Q: The target is threonyl-tRNA synthetase from Alphaproteobacteria, possibly a single domain of it.

Target sequence: MITGPLCRAARALVEWPRDHLANVSGVNVEAIADFEMRKLDPGVEARVKLQHALEQGGALFLPEGNDGLGVRLKFRQRDVRQINRLENEGGPVGEDDI

Starting nanobody, numbered sequentially like the target: QVQLQESGGGLEQPGGSLRLSCATSGVIVSKNLVGWYRQAPGKQRELVATFTYGGTRLYADFVEGRFTISRDNAKNTVYLQMNGLRPEDTAVYYCHALLIDLRRGTVADYWGQGTQVTVSS

Folding the sequences together gives this model.
């Protein structure tokens, strides 16, 4: 389940201001701000809406396990193809991987 | 147009089981937030269970492991298996979908008509 810090991190990864997340989640922007600052839990319904919106925007919330809490961007198809090409050529990252 | 149609409600004894179905059209259940709410007489509508976009199943605390949400993506249908039914589970159960339009930056909620679940005392 999304937490306030994970919400802030995911929002940064997908490059959304809070008001955009509010618009696409249906959660009030002040509630998002309070949640991200750990001042107030907006409830399970709001947290579900926030997580769902951020996932549609490209965030992937990592399962809570031995690796701890986390969020990352999903791999784009282009990035996957680039990695595969480098491995087939026996070469690595030589293009300065940008 | 989005349509949500619930079925599977009815009368059951305590400890019994029911399986609710939500047949959907105009929404893809694997790509949208689709789940279940309930409303008991005199109470506010409350979340029971839902799928996130990432496929995680989320339950309200009062479910206490008794209900299981599932879906059949090929049939575009979401289910709620309710076991260990209690009289306090008596409510109208609603299918709910949340659709996000990222291009427009908008969100819309859609609701089914509801199916009555009654658990005798």
């Amino acid at each position: 389940m999304i937490t306030g810090p994970l919400c802030r991190a995911a929002r940064a990864l997908v490059e959304w201001p809070r008001d955009h997340l509010a618009n696409v989640s249906g959660v009030n922007v002040e509630a998002i701000a309070d949640f991200e600052m750990r001042k107030l839990d907006p409830g399970v319904e709001a947290r579900v809406k926030l997580q769902h919106a951020l996932e549609q925007g490209g965030a992937l919330f990592l399962p809570e396990g031995n690796d701890g809490l986390g969020v990352r961007l999903k791999f784009r198809q282009r990035d996957v193809r680039q990695i595969n090409r480098l491995e087939n050529e026996g070469g690595p990252v030589g293009e300065d991987d940008i | 147009q989005v349509q949500l149609q619930e079925s599977g409600g009815g009368l059951e004894q305590p400890g019994g089981s029911l399986r609710l179905s939500c047949a959907t059209s105009g929404v893809i259940v694997s790509k949208n937030l689709v789940g279940w709410y309930r409303q008991a007489p005199g109470k506010q509508r409350e979340l029971v269970a839902t799928f996130t976009y990432g496929g995680t199943r989320l339950y309200a605390d009062f479910v206490e492991g008794r209900f299981t949400i599932s879906r059949d993506n090929a049939k575009n249908t979401v289910y709620l298996q309710m076991n260990g039914l209690r009289p306090e589970d008596t409510a109208v159960y609603y299918c709910h979908a949340l659709l996000i339009d990222l291009r427009r930056g908008t969100v819309a909620d859609y609701w089914g008509q509801g199916t009555q679940v009654t658990v005798s005392s």

A: The structures and binding effects here are all computed, so experiments might show something different.

Q: What does V107N, in the binder's CDR3, do to the interaction with the target?

A: It is predicted to tighten it. Valine only packs against target V24. Asparagine keeps that contact and adds a hydrogen bond to the backbone of target N23, which probably outweighs binder I100 losing touch with target H52. This variant becomes the template.

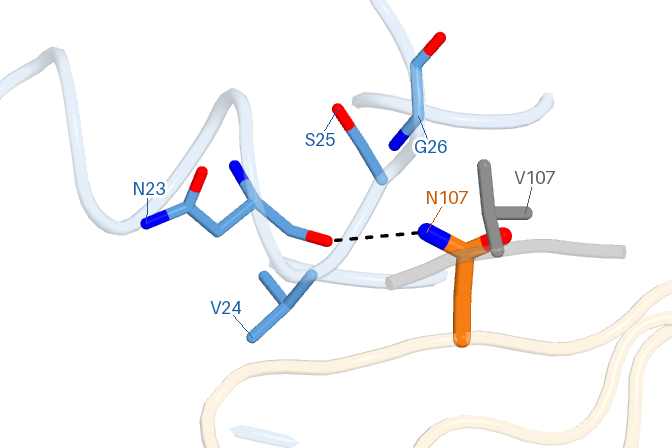
V107N beside target N23, V24 and S25, with the old side chain gray, the new one orange and target residues blue. Dashes in these pictures mark polar contacts in a single prediction; some don't hold up in repeat predictions, and the text doesn't count them.

Q: If R103Y went into CDR3, would the complex be more or less stable?

A: About equally stable, by prediction. Arginine only grazes target E87, and tyrosine finds no lasting partner, so there seems little to lose. Binder I100 also slips off target Q56. The template keeps R103.

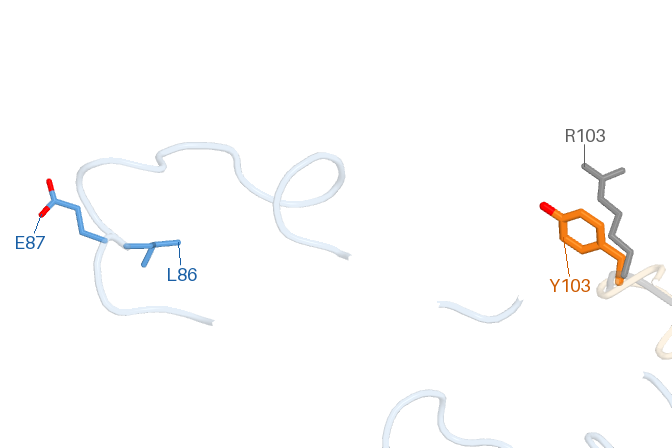
R103Y with target L86 and E87.

Q: Does L102D, in the same loop, weaken binding?

A: Yes, predicted binding falls sharply, and the binder can no longer be placed with confidence. Leucine lies against target W16, V24, Q56 and E87. Aspartate would bring a negative charge to a partly hydrophobic patch beside a glutamate, a plausible cause. The leucine stays.

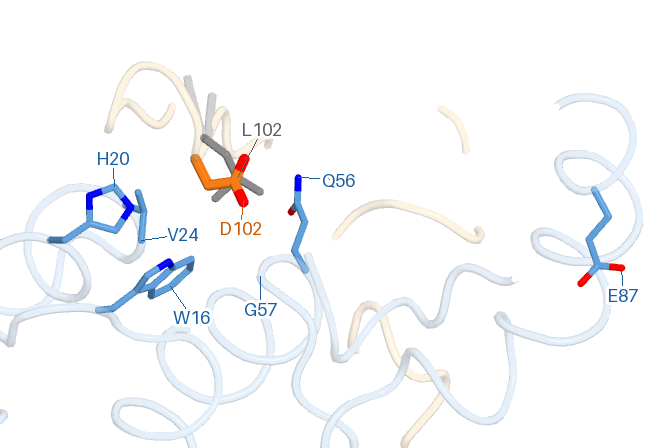
L102D among target W16, V24, Q56 and E87.

Q: Do T52H and L58F, both in CDR2, strengthen or weaken the complex?

A: Neither, in the model. Threonine's hydrogen bond to target E55 gives way to glancing histidine contacts with target Q51, H52 and E55. Phenylalanine keeps leucine's contacts with target M1 and V48 and adds V44. The binder shifts: its D109 forms a salt bridge with target K49, its T50 leaves target V48, and its G54 loses a backbone hydrogen bond to E55. Gains and losses may cancel, and neither substitution is kept.

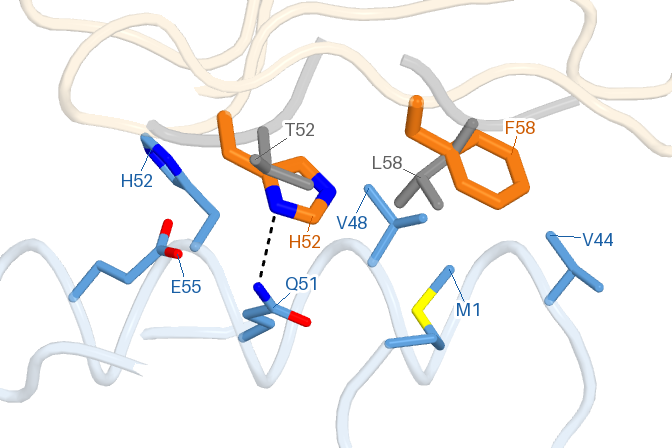
T52H and L58F with target M1, V44, V48, Q51, H52 and E55.

Q: What do L33Y in CDR1 and N107Q in CDR3 do to the interaction?

A: They are predicted to loosen it greatly, leaving no reliable binding arrangement. In the template, L33 rests on target V48 and H52, with a backbone hydrogen bond to the latter, while N107 bonds to target N23 and touches V24. Tyrosine may be too bulky, or glutamine too long, but the effects cannot be separated. Both are dropped.

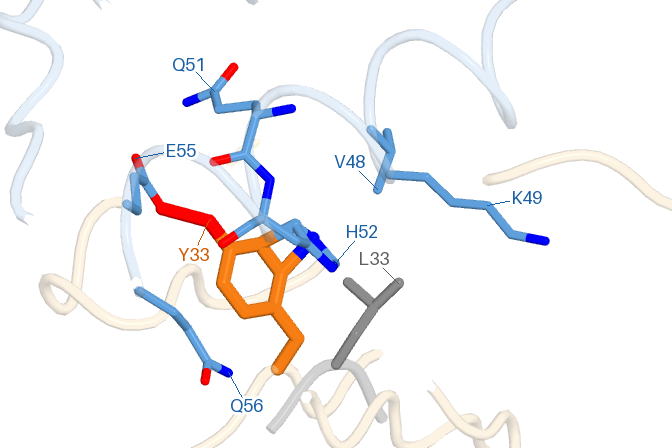
L33Y with target V48, K49, Q51 and H52.

Q: With L98V in CDR3, would the complex be more or less stable?

A: Less stable, the model says. Leucine packs against target K49, whereas the shorter valine merely brushes K49 and H52. Binder I100 regains target H52 and the D109 salt bridge to target K49 appears, but these apparently cannot make up for the lost packing. L98 stays.

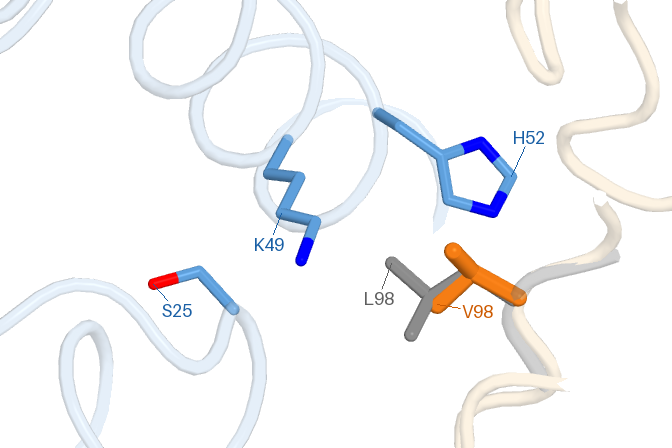
L98V facing target S25, K49 and H52.

Q: Does I100R, also in CDR3, weaken binding?

A: Yes, the predicted loss is large, and no trustworthy complex emerges. Isoleucine sits against target V24, A53 and Q56. A long, charged side chain probably fits poorly in this largely nonpolar spot between target helices. The template is unchanged.

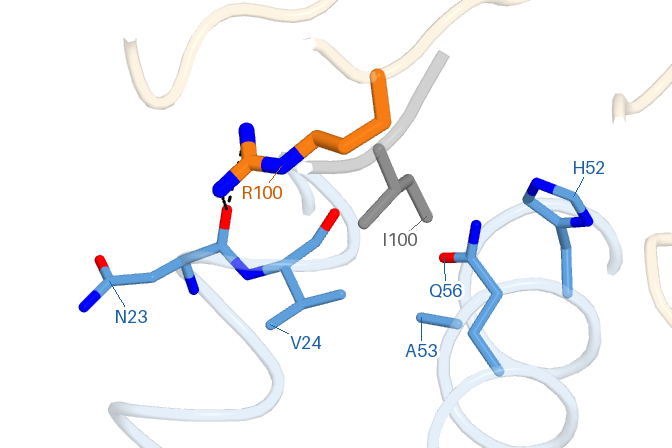
I100R among target V24, H52, A53 and Q56.

Q: Do N32S in CDR1 and T50I in CDR2 strengthen or weaken the complex?

A: They are expected to weaken it. Asparagine skims target H52 and Q56, and serine skims only H52. Isoleucine packs on target V48 just as threonine does, and binder L33 gains target K49. These small changes do not explain the decline or show which substitution causes it. Neither is carried forward.

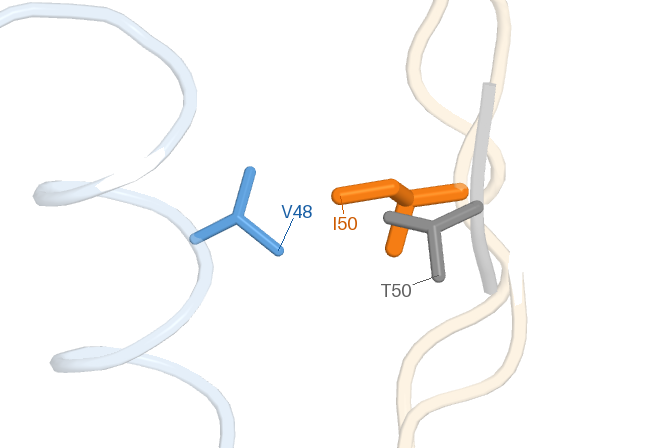
T50I next to target V48.

Q: What does L58I in CDR2 do to the interaction?

A: It tightens it, according to the prediction. Both side chains lie against target M1 and V48, so the contacts offer no explanation. Isoleucine branches closer to the backbone and may simply fit this hydrophobic surface better. The variant, carrying N107 and I58, becomes the template.

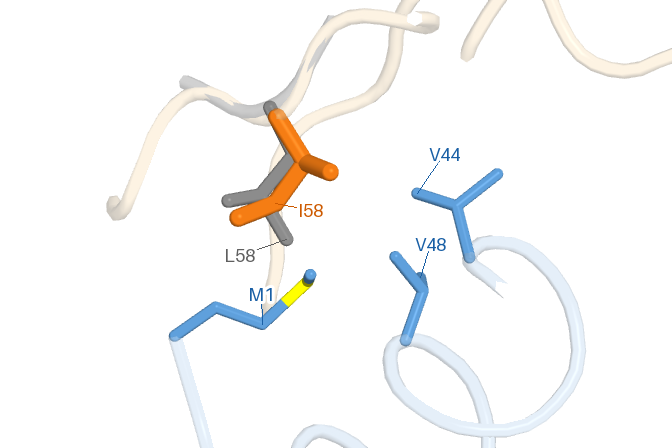
L58I with target M1, V44 and V48.

Q: If I58W went in next, would the complex be more or less stable?

A: Its computed stability is about the same. Tryptophan keeps target M1 and V48 and reaches V44, but binder framework residue L47 loses V44, so one contact may just replace another. The salt bridge from binder D109 to target K49 also forms. The site seems to accept a large ring without rewarding it, and I58 stays.

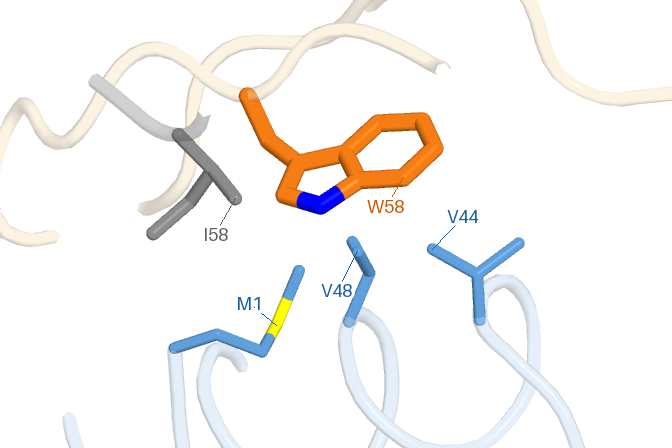
I58W with target M1, V44 and V48.

Q: Does I100V in CDR3 weaken binding?

A: Yes, in the prediction it does. In this template isoleucine touches target V24 and A53, while valine, one carbon smaller, reaches only V24. Taken with the arginine variant, this suggests the site needs a nonpolar side chain long enough to span both. I100 is retained.

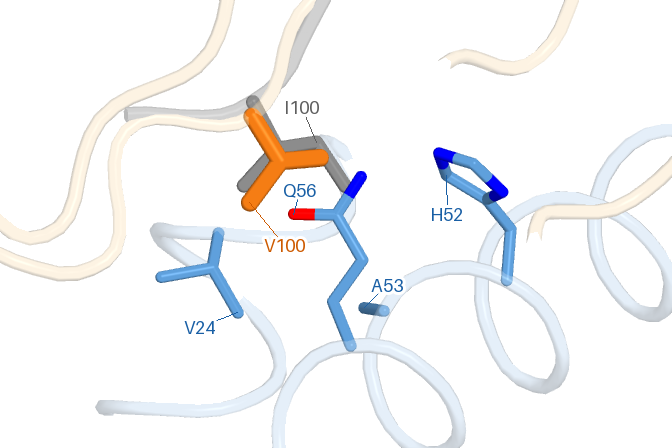
I100V among target V24, H52, A53 and Q56.

Q: Do L98F and L102I, both in CDR3, strengthen or weaken the complex?

A: They are predicted to strengthen it. Where L98 touches only target K49, phenylalanine spreads across S25, K49 and H52. At binder position 102, isoleucine keeps target W16 and Q56 and trades V24 for E87. Binder D109 gains its salt bridge to target K49, although binder L33 and Y53 lose backbone hydrogen bonds to target H52, and binder T52 loses its bond to target E55.

Broader packing at 98 would fit the earlier loss with valine, but neither substitution is isolated, so the credit belongs to the pair. Both enter the template.

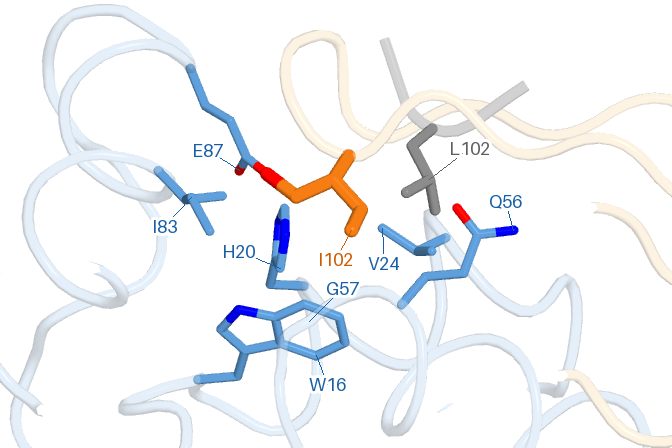
L102I among target W16, V24, Q56 and E87.

Q: What do L99R and D101N in CDR3 do to the interaction?

A: Nothing notable; the modelled interaction holds. Neither leucine nor arginine at 99 has a stable target contact. Aspartate at 101 has none either, and asparagine only brushes target V24. The pair is not kept.

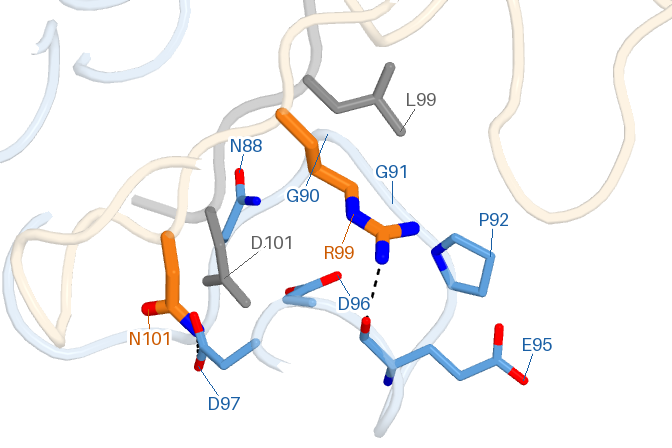
D101N and L99R with target N88, P92, E95, D96 and D97.

Q: With D101N alone, would the complex be more or less stable?

A: About equally stable, as computed. Removing the negative charge again yields just a light touch on target V24, apparently too little to matter. D101 stays.

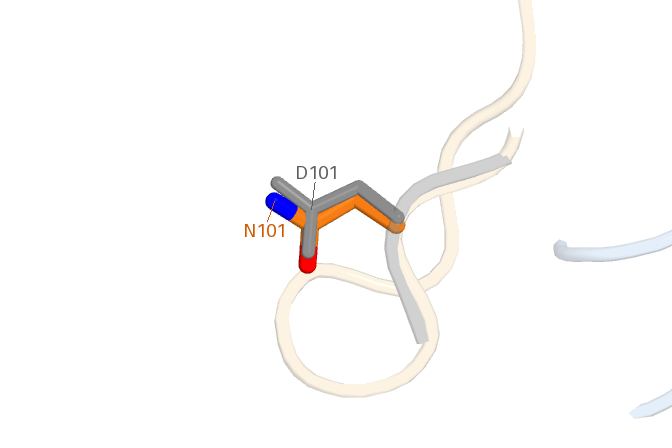
D101N, with no target residue near enough to be drawn.

Q: Does L99R alone weaken binding?

A: No, predicted binding looks unaffected. Neither side chain engages the target steadily, so the neutral result for the pair does not seem to hide opposing effects. A charge is tolerated here, unlike arginine at neighbouring binder position 100. L99 stays.

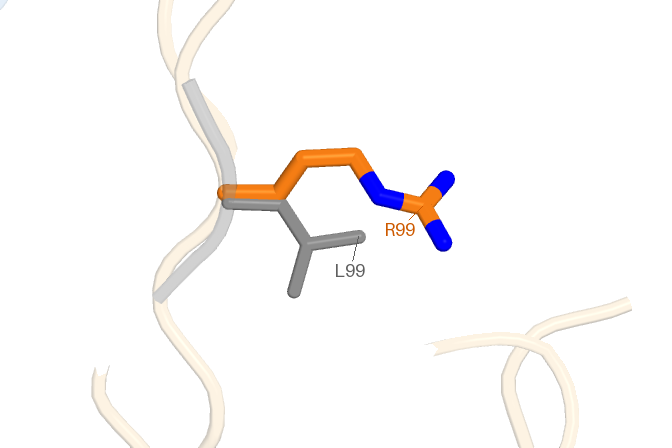
L99R, with no target residue near enough to be drawn.

Q: Does K31N in CDR1, combined with D101N, strengthen or weaken the complex?

A: It does neither, by prediction. Binder residue 31 bonds to target Q56 through its backbone, which asparagine does just as lysine does. N101 grazes target V24 and E87, and binder L33 recovers its backbone bond to target H52, with no clear benefit. The template is unchanged.

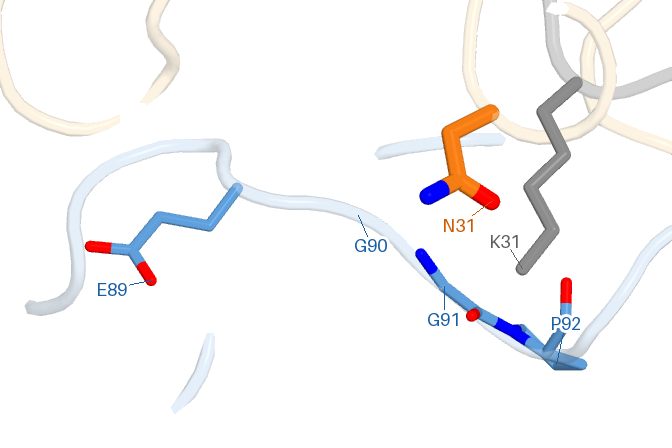
K31N with target E89, G90, G91 and P92.

Q: What do D101N and G105S in CDR3 do to the interaction?

A: The predicted interaction stays about the same. Glycine lightly touches target H20, N23 and V24, whereas serine makes a hydrogen bond to H20. N101 again skims target V24 and E87. A bond at the edge of the interface may do little more than replace one to water. Neither substitution is kept.

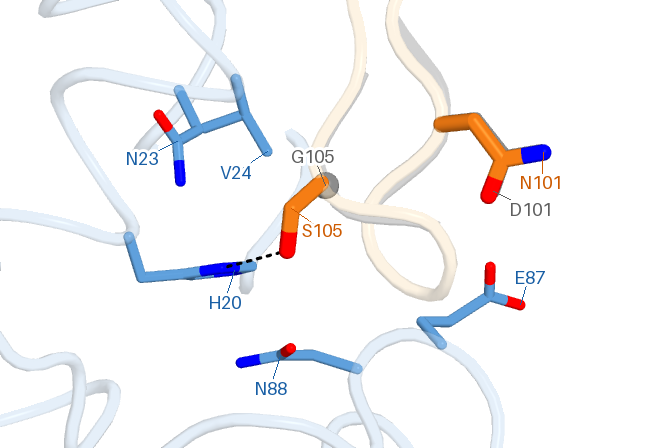
G105S and D101N with target H20, N23, V24 and E87.

Q: Which design is best overall?

A: The template carrying L58I, L98F, L102I and V107N. Its predicted binding is far better than the starting nanobody's, and its interface is modelled with confidence.

Final sequence: QVQLQESGGGLEQPGGSLRLSCATSGVIVSKNLVGWYRQAPGKQRELVATFTYGGTRIYADFVEGRFTISRDNAKNTVYLQMNGLRPEDTAVYYCHAFLIDIRRGTNADYWGQGTQVTVSS

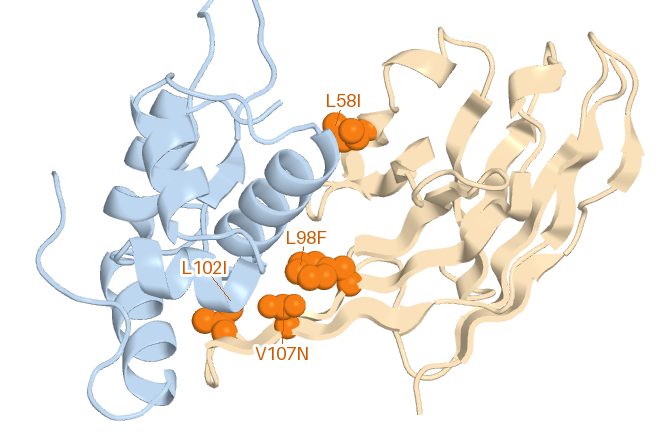
The final complex, with the target pale blue, the binder pale orange and the side chains that differ from the start as orange spheres.

Q: What does this target want from a binder?

A: The predictions favor well-fitted hydrophobic side chains in CDR3: isoleucine at 100 against target V24, H52, A53 and Q56, and the pairing of F98 on target S25, K49 and H52 with I102 on target W16, Q56 and E87. Isoleucine is also favored at 58, where it joins binder L33 and T50 around target V48. Binder Y53 covers target H52, E55 and Q56, though it is never varied.

Among polar residues, the predictions favor asparagine at 107, bonded to the backbone of target N23. The final model also links binder Y37 to target E45, binder D109 to target K49, and the backbones of binder K31, Y53 and R103 to target Q56, E55 and E87, respectively. The salt bridge appears in neutral and weaker variants too, so it is no guide by itself.

The predictions argue against arginine at 100, aspartate at 102, shrinking 98 or 100 to valine, and the pairs L33Y with N107Q and N32S with T50I. The substitutions tried at binder positions 31, 99, 101, 103 and 105 change little, so the positions that pack against the target look like the better place to work.